Nanobody designs against an arthropod EFTu/EF1A C-terminal domain-containing protein

The target is a translation elongation factor EFTu/EF1A C-terminal domain-containing protein from Arthropoda, possibly a single domain of it: MVMAKPGTVKSHDHLETQVYVLSKEEGGRPKPFTSYFQPQMFCLTWDTSCQVTIPDKEMVMPGEDSKLILRLFKPMVIEQGQRFTLRDGMQTLGTGVVTKILPSLKEDDRQQLLEGKKAREKRLAAQSAKN

The starting nanobody, numbered sequentially along the chain rather than by an antibody scheme: QVQLVESGGGLVQTGGSLRLSCAASGRTDSIITMGWFRQAPGKEREFVSSIRLLFDLTFYANSVKGRFTISRDNAKNTVYLQMNSLKAEDTAVYYCAASDSRTRGTIREKDFNYWGQGTQVTVSS

Modelled complex:
Amino acid sequence: MVMAKPGTVKSHDHLETQVYVLSKEEGGRPKPFTSYFQPQMFCLTWDTSCQVTIPDKEMVMPGEDSKLILRLFKPMVIEQGQRFTLRDGMQTLGTGVVTKILPSLKEDDRQQLLEGKKAREKRLAAQSAKN
Amino acid sequence: QVQLVESGGGLVQTGGSLRLSCAASGRTDSIITMGWFRQAPGKEREFVSSIRLLFDLTFYANSVKGRFTISRDNAKNTVYLQMNSLKAEDTAVYYCAASDSRTRGTIREKDFNYWGQGTQVTVSS
């Protein structure tokens, strides 16, 4: 539990990070990933699901460093320079550091981020019925 | 463009300890990973330990886990290998290695492209 004064601790949901992705030999997840991958971010005493964007390339291979843009499902207390771990289920994906706090997600972007599979399917089914 | 110089090797009895040092010079700002390999007579060079510097992320061969510790100087450019509870099978030439690649891992010999000349560690009964 974090004790904080009003106005001295901020929550953020949009981060630029640098991450090292473990290789298979290092005990990491053996498959590459692309943008929109949704691992869990572990930091200090909290964790949250997040969505990844890879700004500089199409995919990240095991054993690579990469800049990752992370959109957190919940705003969390974090600062530039904070270290964290990414996991995919029970597998450690990699470790990273926050390099920049980005502007907070707009409401439309948060709604798309939180959209569930069933809600998307329901919307698409409604669109098809109209045709 | 990166030079690595090992020191701290020597003769030690079983159960003893040694601390190896590896000083890097040249274009040290390009170094991403540093590590240690060893080669016993008649054997292939094998991985011992490594550290991915930006993340302070460490790796160890199973044969040395719990006995060896890799660390770095906060001033950067130097890594250490603290070797405790030494055994006869730890006798080898120990090589410092470094990589300047963000697209390689930290465990395989081919992941590293700079190598020191080696320092002898001999463990006797």

Every structure here is a prediction, and every statement about binding is calculated from those structures, not measured.

The first design carries R52K in CDR2. The nanobody's Arg52 lies against the target's Tyr20 and forms a salt bridge with its Asp65. Computed binding is about unchanged, and the starting sequence remains the working design. Lysine keeps the Tyr20 contact but not the salt bridge, and the backbone hydrogen bond from the binder's Arg104 to the target's Gly63 also disappears. A long, flexible, positive side chain seems to be enough here, even without the pairing to Asp65.

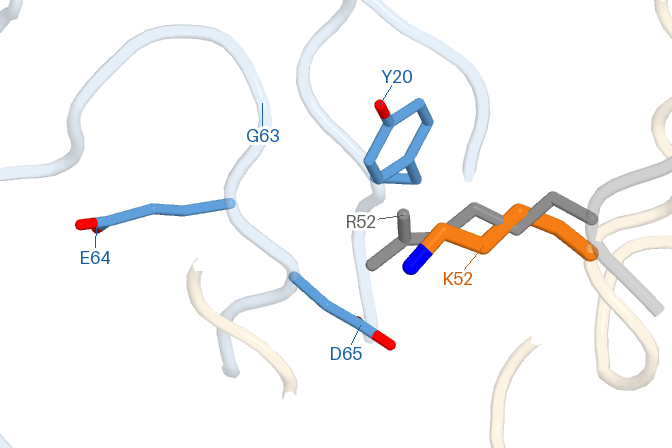
R52K beside target residues Tyr20, Gly63, Glu64 and Asp65, with the old side chain in gray, the new one in orange and the target in blue. Dashes in these pictures mark polar contacts in a single prediction; the text follows the consensus of the predictions, so the two can differ.

In CDR3, I107L replaces an isoleucine that rests on Glu26, in a helical part of the target. This design ranks lower and is set aside. The model cannot place the nanobody reliably, so there are no new contacts to read. Leucine is the same size as isoleucine but branches farther from the backbone, which suggests that shape matters here as well as hydrophobicity.

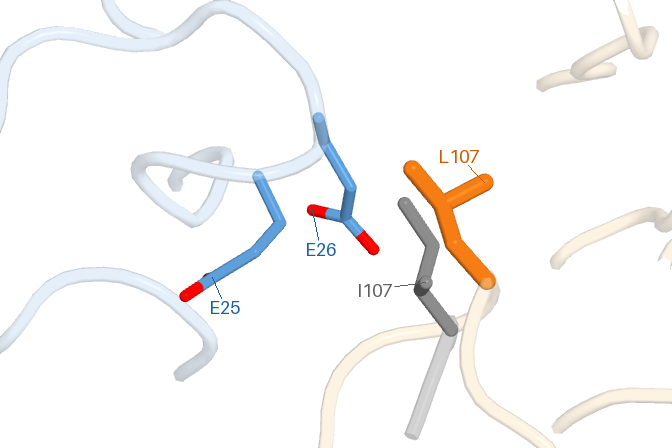
I107L shown with the target's Glu25 and Glu26.

D56I changes a CDR2 aspartate that sits against the target's Arg83 and makes a salt bridge with it. The swap is predicted to impair binding, so Asp56 stays. No dependable arrangement of the complex emerges. Isoleucine cannot pair with a positive charge, and leaving Arg83 without its partner is the likely cost.

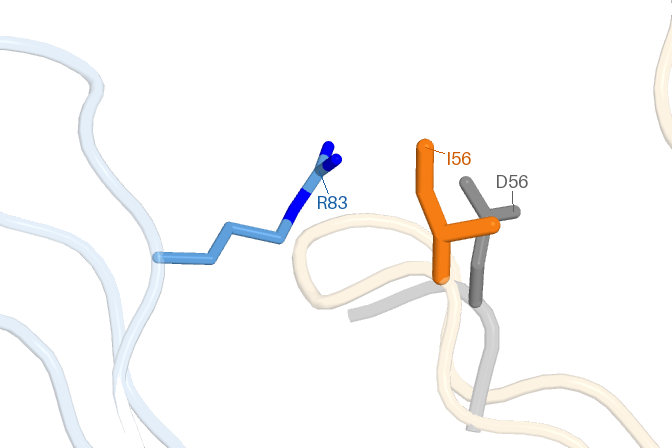
D56I next to the target's Arg83.

T103Y puts a large aromatic ring where a small CDR3 threonine touches the target's Glu64. Computed binding goes down sharply, and the threonine is retained. The variant's position on the target is uncertain. Both neighbors of Thr103 form backbone hydrogen bonds with the target, so the loop runs close to the surface and may have no room for tyrosine.

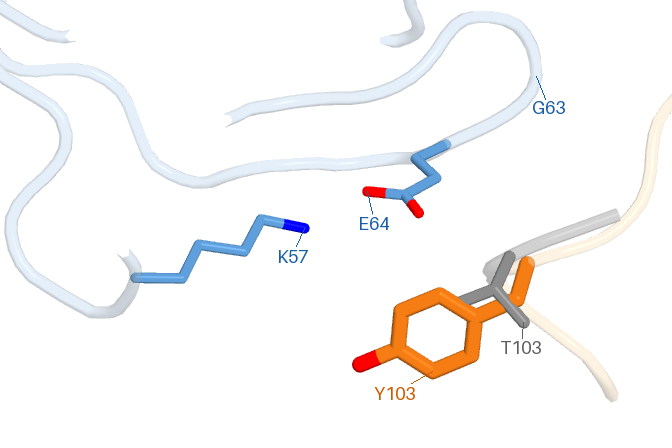
T103Y among target residues Lys57, Gly63 and Glu64.

The next swap is F59I, at a CDR2 phenylalanine that leans on the target's Leu22 and Glu26. The calculation disfavors it, and the working design stays as it is. The prediction does not settle on a binding mode. Isoleucine is still hydrophobic, but it probably lacks the reach and flat face that let phenylalanine span the two target residues.

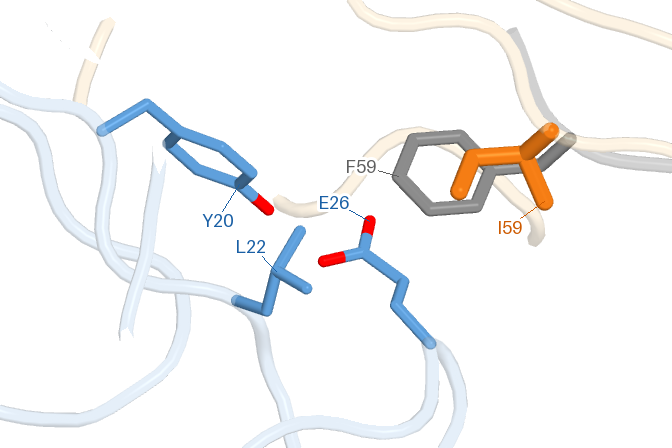
F59I with the target's Tyr20, Leu22 and Glu26.

I32V/R102K/N113D makes three swaps together. The binder's Ile32, in CDR1, only grazes the target's Asp65. In CDR3, Arg102 meets that same aspartate through a backbone-to-backbone hydrogen bond, close packing and a salt bridge, while Asn113 has no lasting contact with the target. Computed binding goes up, and this becomes the working design. Lys102 keeps the backbone bond and the packing but gives up the salt bridge, and neither Val32 nor Asp113 touches the target consistently. These contacts do not explain the gain, and no single swap can be credited with it.

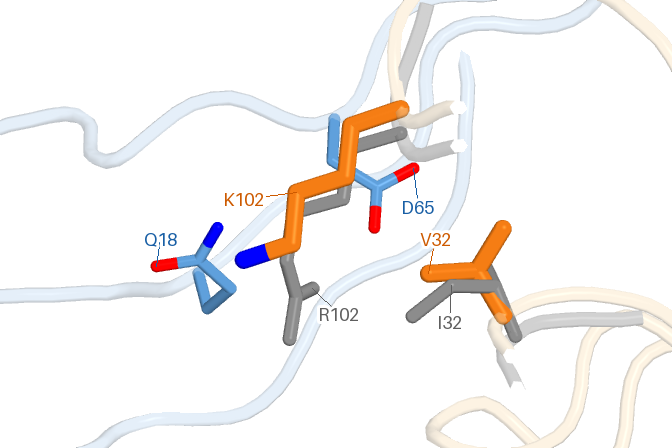
R102K and I32V near the target's Gln18 and Asp65.

On that background, K102N exchanges the lysine lying against the target's Asp65 for a shorter, neutral residue. The design ranks about level with the working design, which keeps Lys102. Asparagine makes the same backbone hydrogen bond and still nestles against Asp65. Since arginine, lysine and asparagine all preserve that bond, the position appears to depend more on its main chain than on a positive charge.

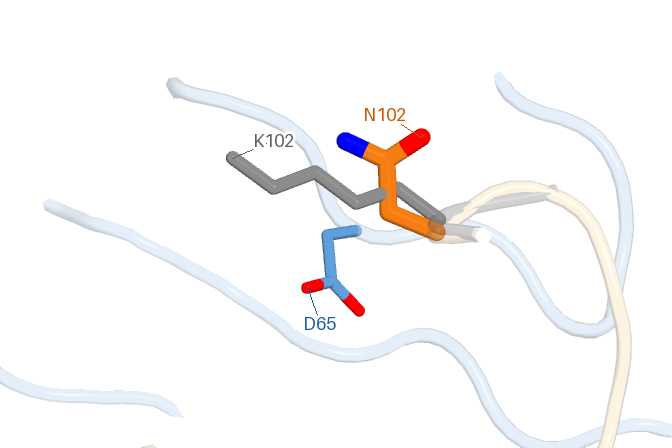
K102N alongside the target's Asp65.

R52Y returns to the binder's Arg52, which in the working design contacts the target's Tyr20, hydrogen bonds to the backbone of Gly63 and pairs with Asp65. It is predicted to impair binding severely and is dropped. The model gives no trustworthy placement. Lysine lost the salt bridge at little cost, so that loss alone is an unlikely explanation. More plausibly, a rigid, uncharged ring suits this space poorly compared with a flexible, positive chain.

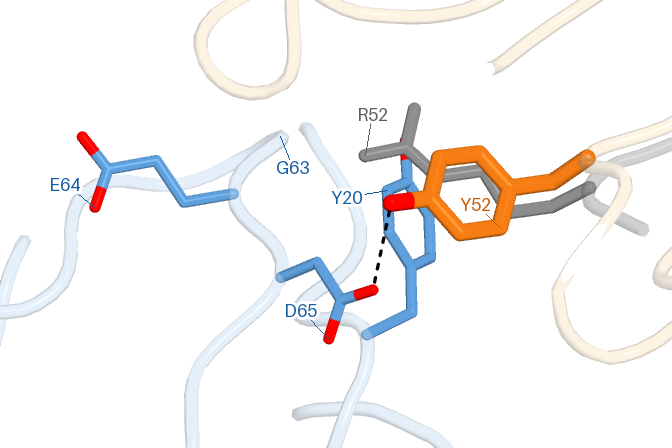
R52Y with target residues Tyr20, Gly63, Glu64 and Asp65.

F55N alters a CDR2 phenylalanine that spreads across the target's Gln18, Val19, Tyr20, Asp65, Thr95 and Gly96. The design ranks far lower, so Phe55 is kept. The complex is too uncertain to show where asparagine would sit. A small polar amide presumably cannot cover this patch of strands as the ring does, which points to Phe55 as a central anchor.

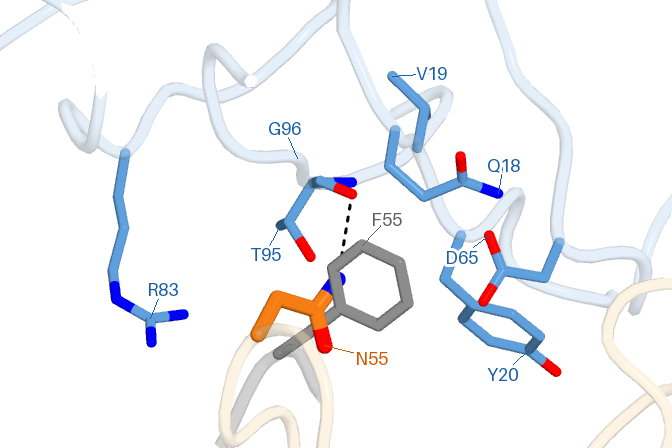
F55N surrounded by the target's Gln18, Val19, Tyr20, Asp65, Arg83, Thr95 and Gly96.

L54T/K102N/R104Y touches three binder residues that hydrogen bond through their backbones: Leu54 to the target's Arg83, Lys102 to Asp65 and Arg104 to Gly63. The calculation strongly disfavors the combination, and none of it is carried forward. No clear docking geometry results. K102N was about neutral alone, so suspicion falls on L54T, R104Y or the way the swaps combine, and this design cannot separate them.

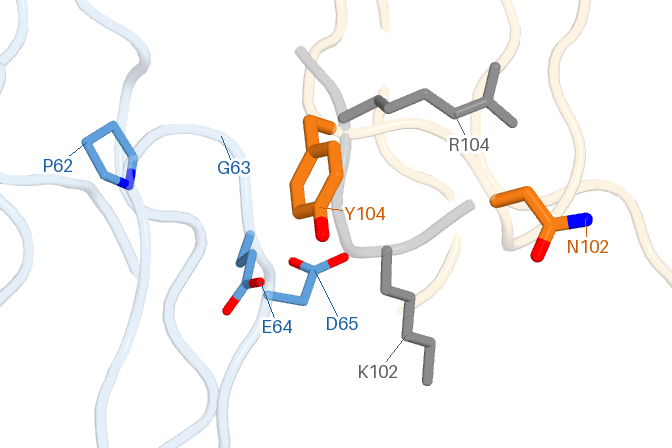
R104Y and K102N with target residues Pro62, Gly63, Glu64 and Asp65.

R108N shortens a CDR3 arginine that lies along the target's Glu25. The swap is predicted to improve binding and joins the working design. Asn108 forms a hydrogen bond with Glu25, while the binder's Thr106 shifts its packing from Glu26 to Tyr20. The arginine had made no salt bridge despite its acidic neighbor, so its charge may have been doing little. The gain could come from the new bond or from a small resettling of the loop.

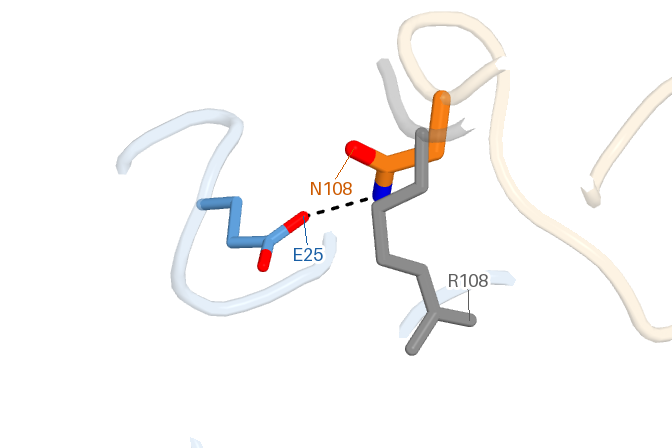
R108N beside the target's Glu25.

L54F enlarges a CDR2 leucine that now touches the target's Gln18 and makes a backbone hydrogen bond to Arg83. This design ranks higher and takes over as the working design. Phe54 keeps the Gln18 contact and extends to the target's Val97, although the backbone bond to Arg83 is lost, as is the bond between the binder's Asn108 and Glu25. Covering more nonpolar surface with the ring seems to outweigh both losses.

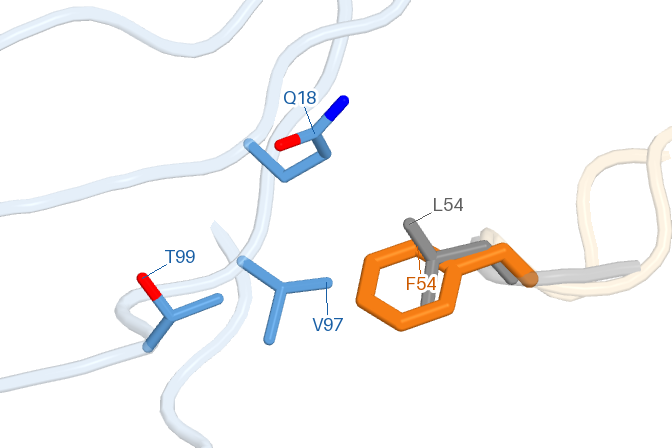
L54F with the target's Gln18, Val97 and Thr99.

At the same position, F54R replaces the ring resting on the target's Gln18 and Val97 with a long, charged chain. Computed binding goes down steeply, and Phe54 stays. Arginine still reaches Gln18 but no longer meets Val97. That fits a site that prefers a nonpolar side chain, and repulsion from the target's nearby Arg83 may add to the penalty.

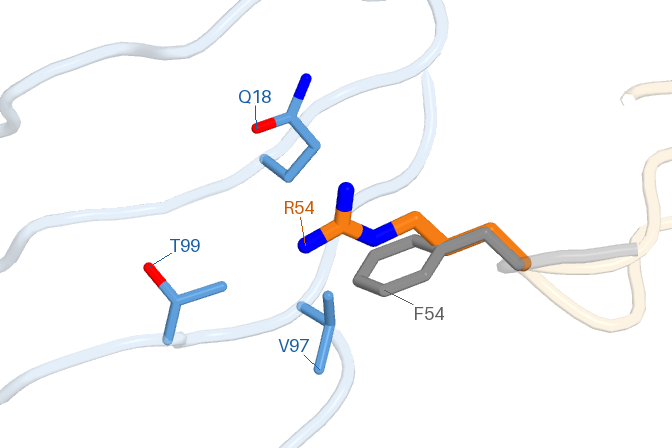
F54R shown against target residues Gln18, Val97 and Thr99.

R52G/F54Q/D56F reworks CDR2, where Arg52 engages the target's Tyr20 and Asp65, Phe54 covers Gln18 and Val97, and Asp56 pairs with Arg83. The design ranks much lower and is not adopted. The model finds no convincing way to seat it. Removing the salt-bridging side chains and a hydrophobic ring at once is a plausible cause, though the share of each swap is unknown.

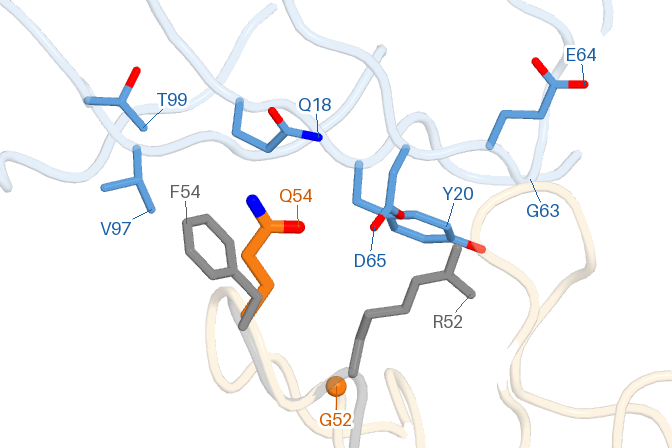
R52G and F54Q, with the variant laid onto the earlier design's pose, near the target's Gln18, Tyr20, Gly63, Glu64, Asp65, Val97 and Thr99.

F59P puts proline in place of the binder phenylalanine that contacts the target's Leu22 and Glu26. The calculation disfavors it heavily, leaving the working design unchanged. Pro59 makes no persistent contact with the target. It is probably too short to reach, and its constrained backbone may also disturb the nanobody's strand. As with isoleucine, a smaller residue does not appear to substitute for the aromatic ring.

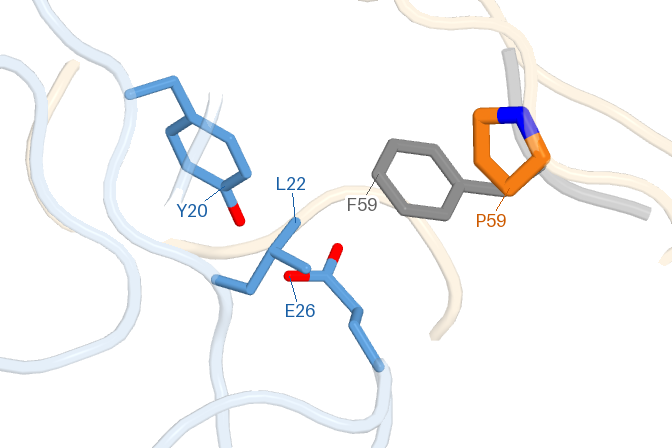
F59P near the target's Tyr20, Leu22 and Glu26.

R52Q/K102Y/G105P spans CDR2 and CDR3. The binder's Arg52 contacts the target's Tyr20 and Asp65, Lys102 holds the backbone bond to Asp65, and Gly105 just brushes Tyr20, Glu26 and Gly63. The combination is predicted to impair binding greatly and is discarded. Its placement on the target is unresolved. The lost charge at 52, the bulk at 102 or a proline stiffening the loop at 105 could each contribute, and none was tried alone.

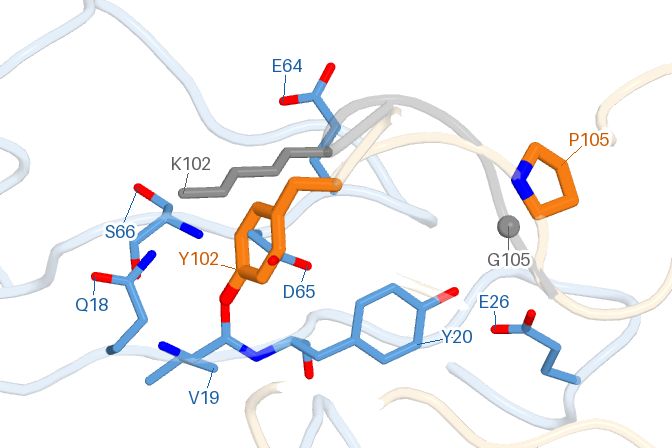
K102Y and G105P, with the variant laid onto the earlier design's pose, among the target's Gln18, Val19, Tyr20, Glu26, Glu64, Asp65 and Ser66.

The best design overall carries I32V/L54F/R102K/R108N/N113D. Its computed binding is far above that of the start, and its interface is predicted with moderate confidence. Its sequence is: QVQLVESGGGLVQTGGSLRLSCAASGRTDSIVTMGWFRQAPGKEREFVSSIRLFFDLTFYANSVKGRFTISRDNAKNTVYLQMNSLKAEDTAVYYCAASDSKTRGTINEKDFDYWGQGTQVTVSS

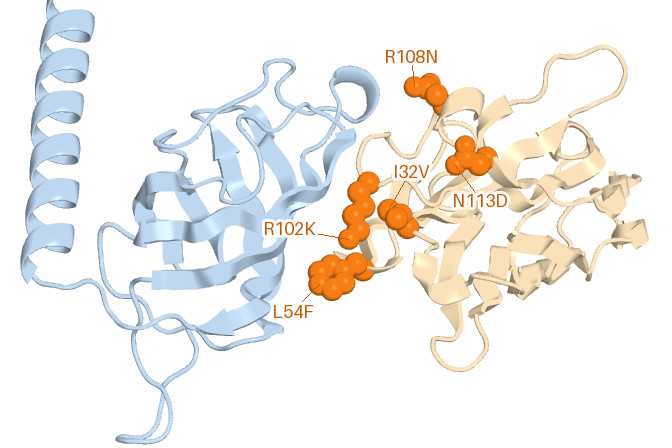
The whole final complex, with the target in pale blue, the nanobody in pale orange and the side chains that differ from the start as orange spheres.

For this target, the predictions favor a CDR2 rich in aromatic rings: Phe54 on the target's Gln18 and Val97, Phe55 across the strand surface around Tyr20 and Gly96, and Phe59 on Leu22 and Glu26. The binder's Leu57 also contacts Tyr20 and Thr95, but was never varied. Around these, the calculation prefers an acidic residue at binder position 56 facing the target's Arg83, and a long, flexible, positive one at 52 beside Tyr20 and Asp65.

In CDR3, the favored designs keep backbone hydrogen bonds from binder positions 102 and 104 to the target's Asp65 and Gly63, and Thr106 bonded to Glu26. Position 102 accepts lysine or asparagine about equally. Small threonine is preferred to tyrosine at 103, isoleucine to leucine at 107, and asparagine to arginine at 108. The predictions argue against a charged side chain like arginine at 54, smaller replacements for the rings at 55 and 59, a hydrophobic residue at 56, and bulky aromatics at 52 or 103.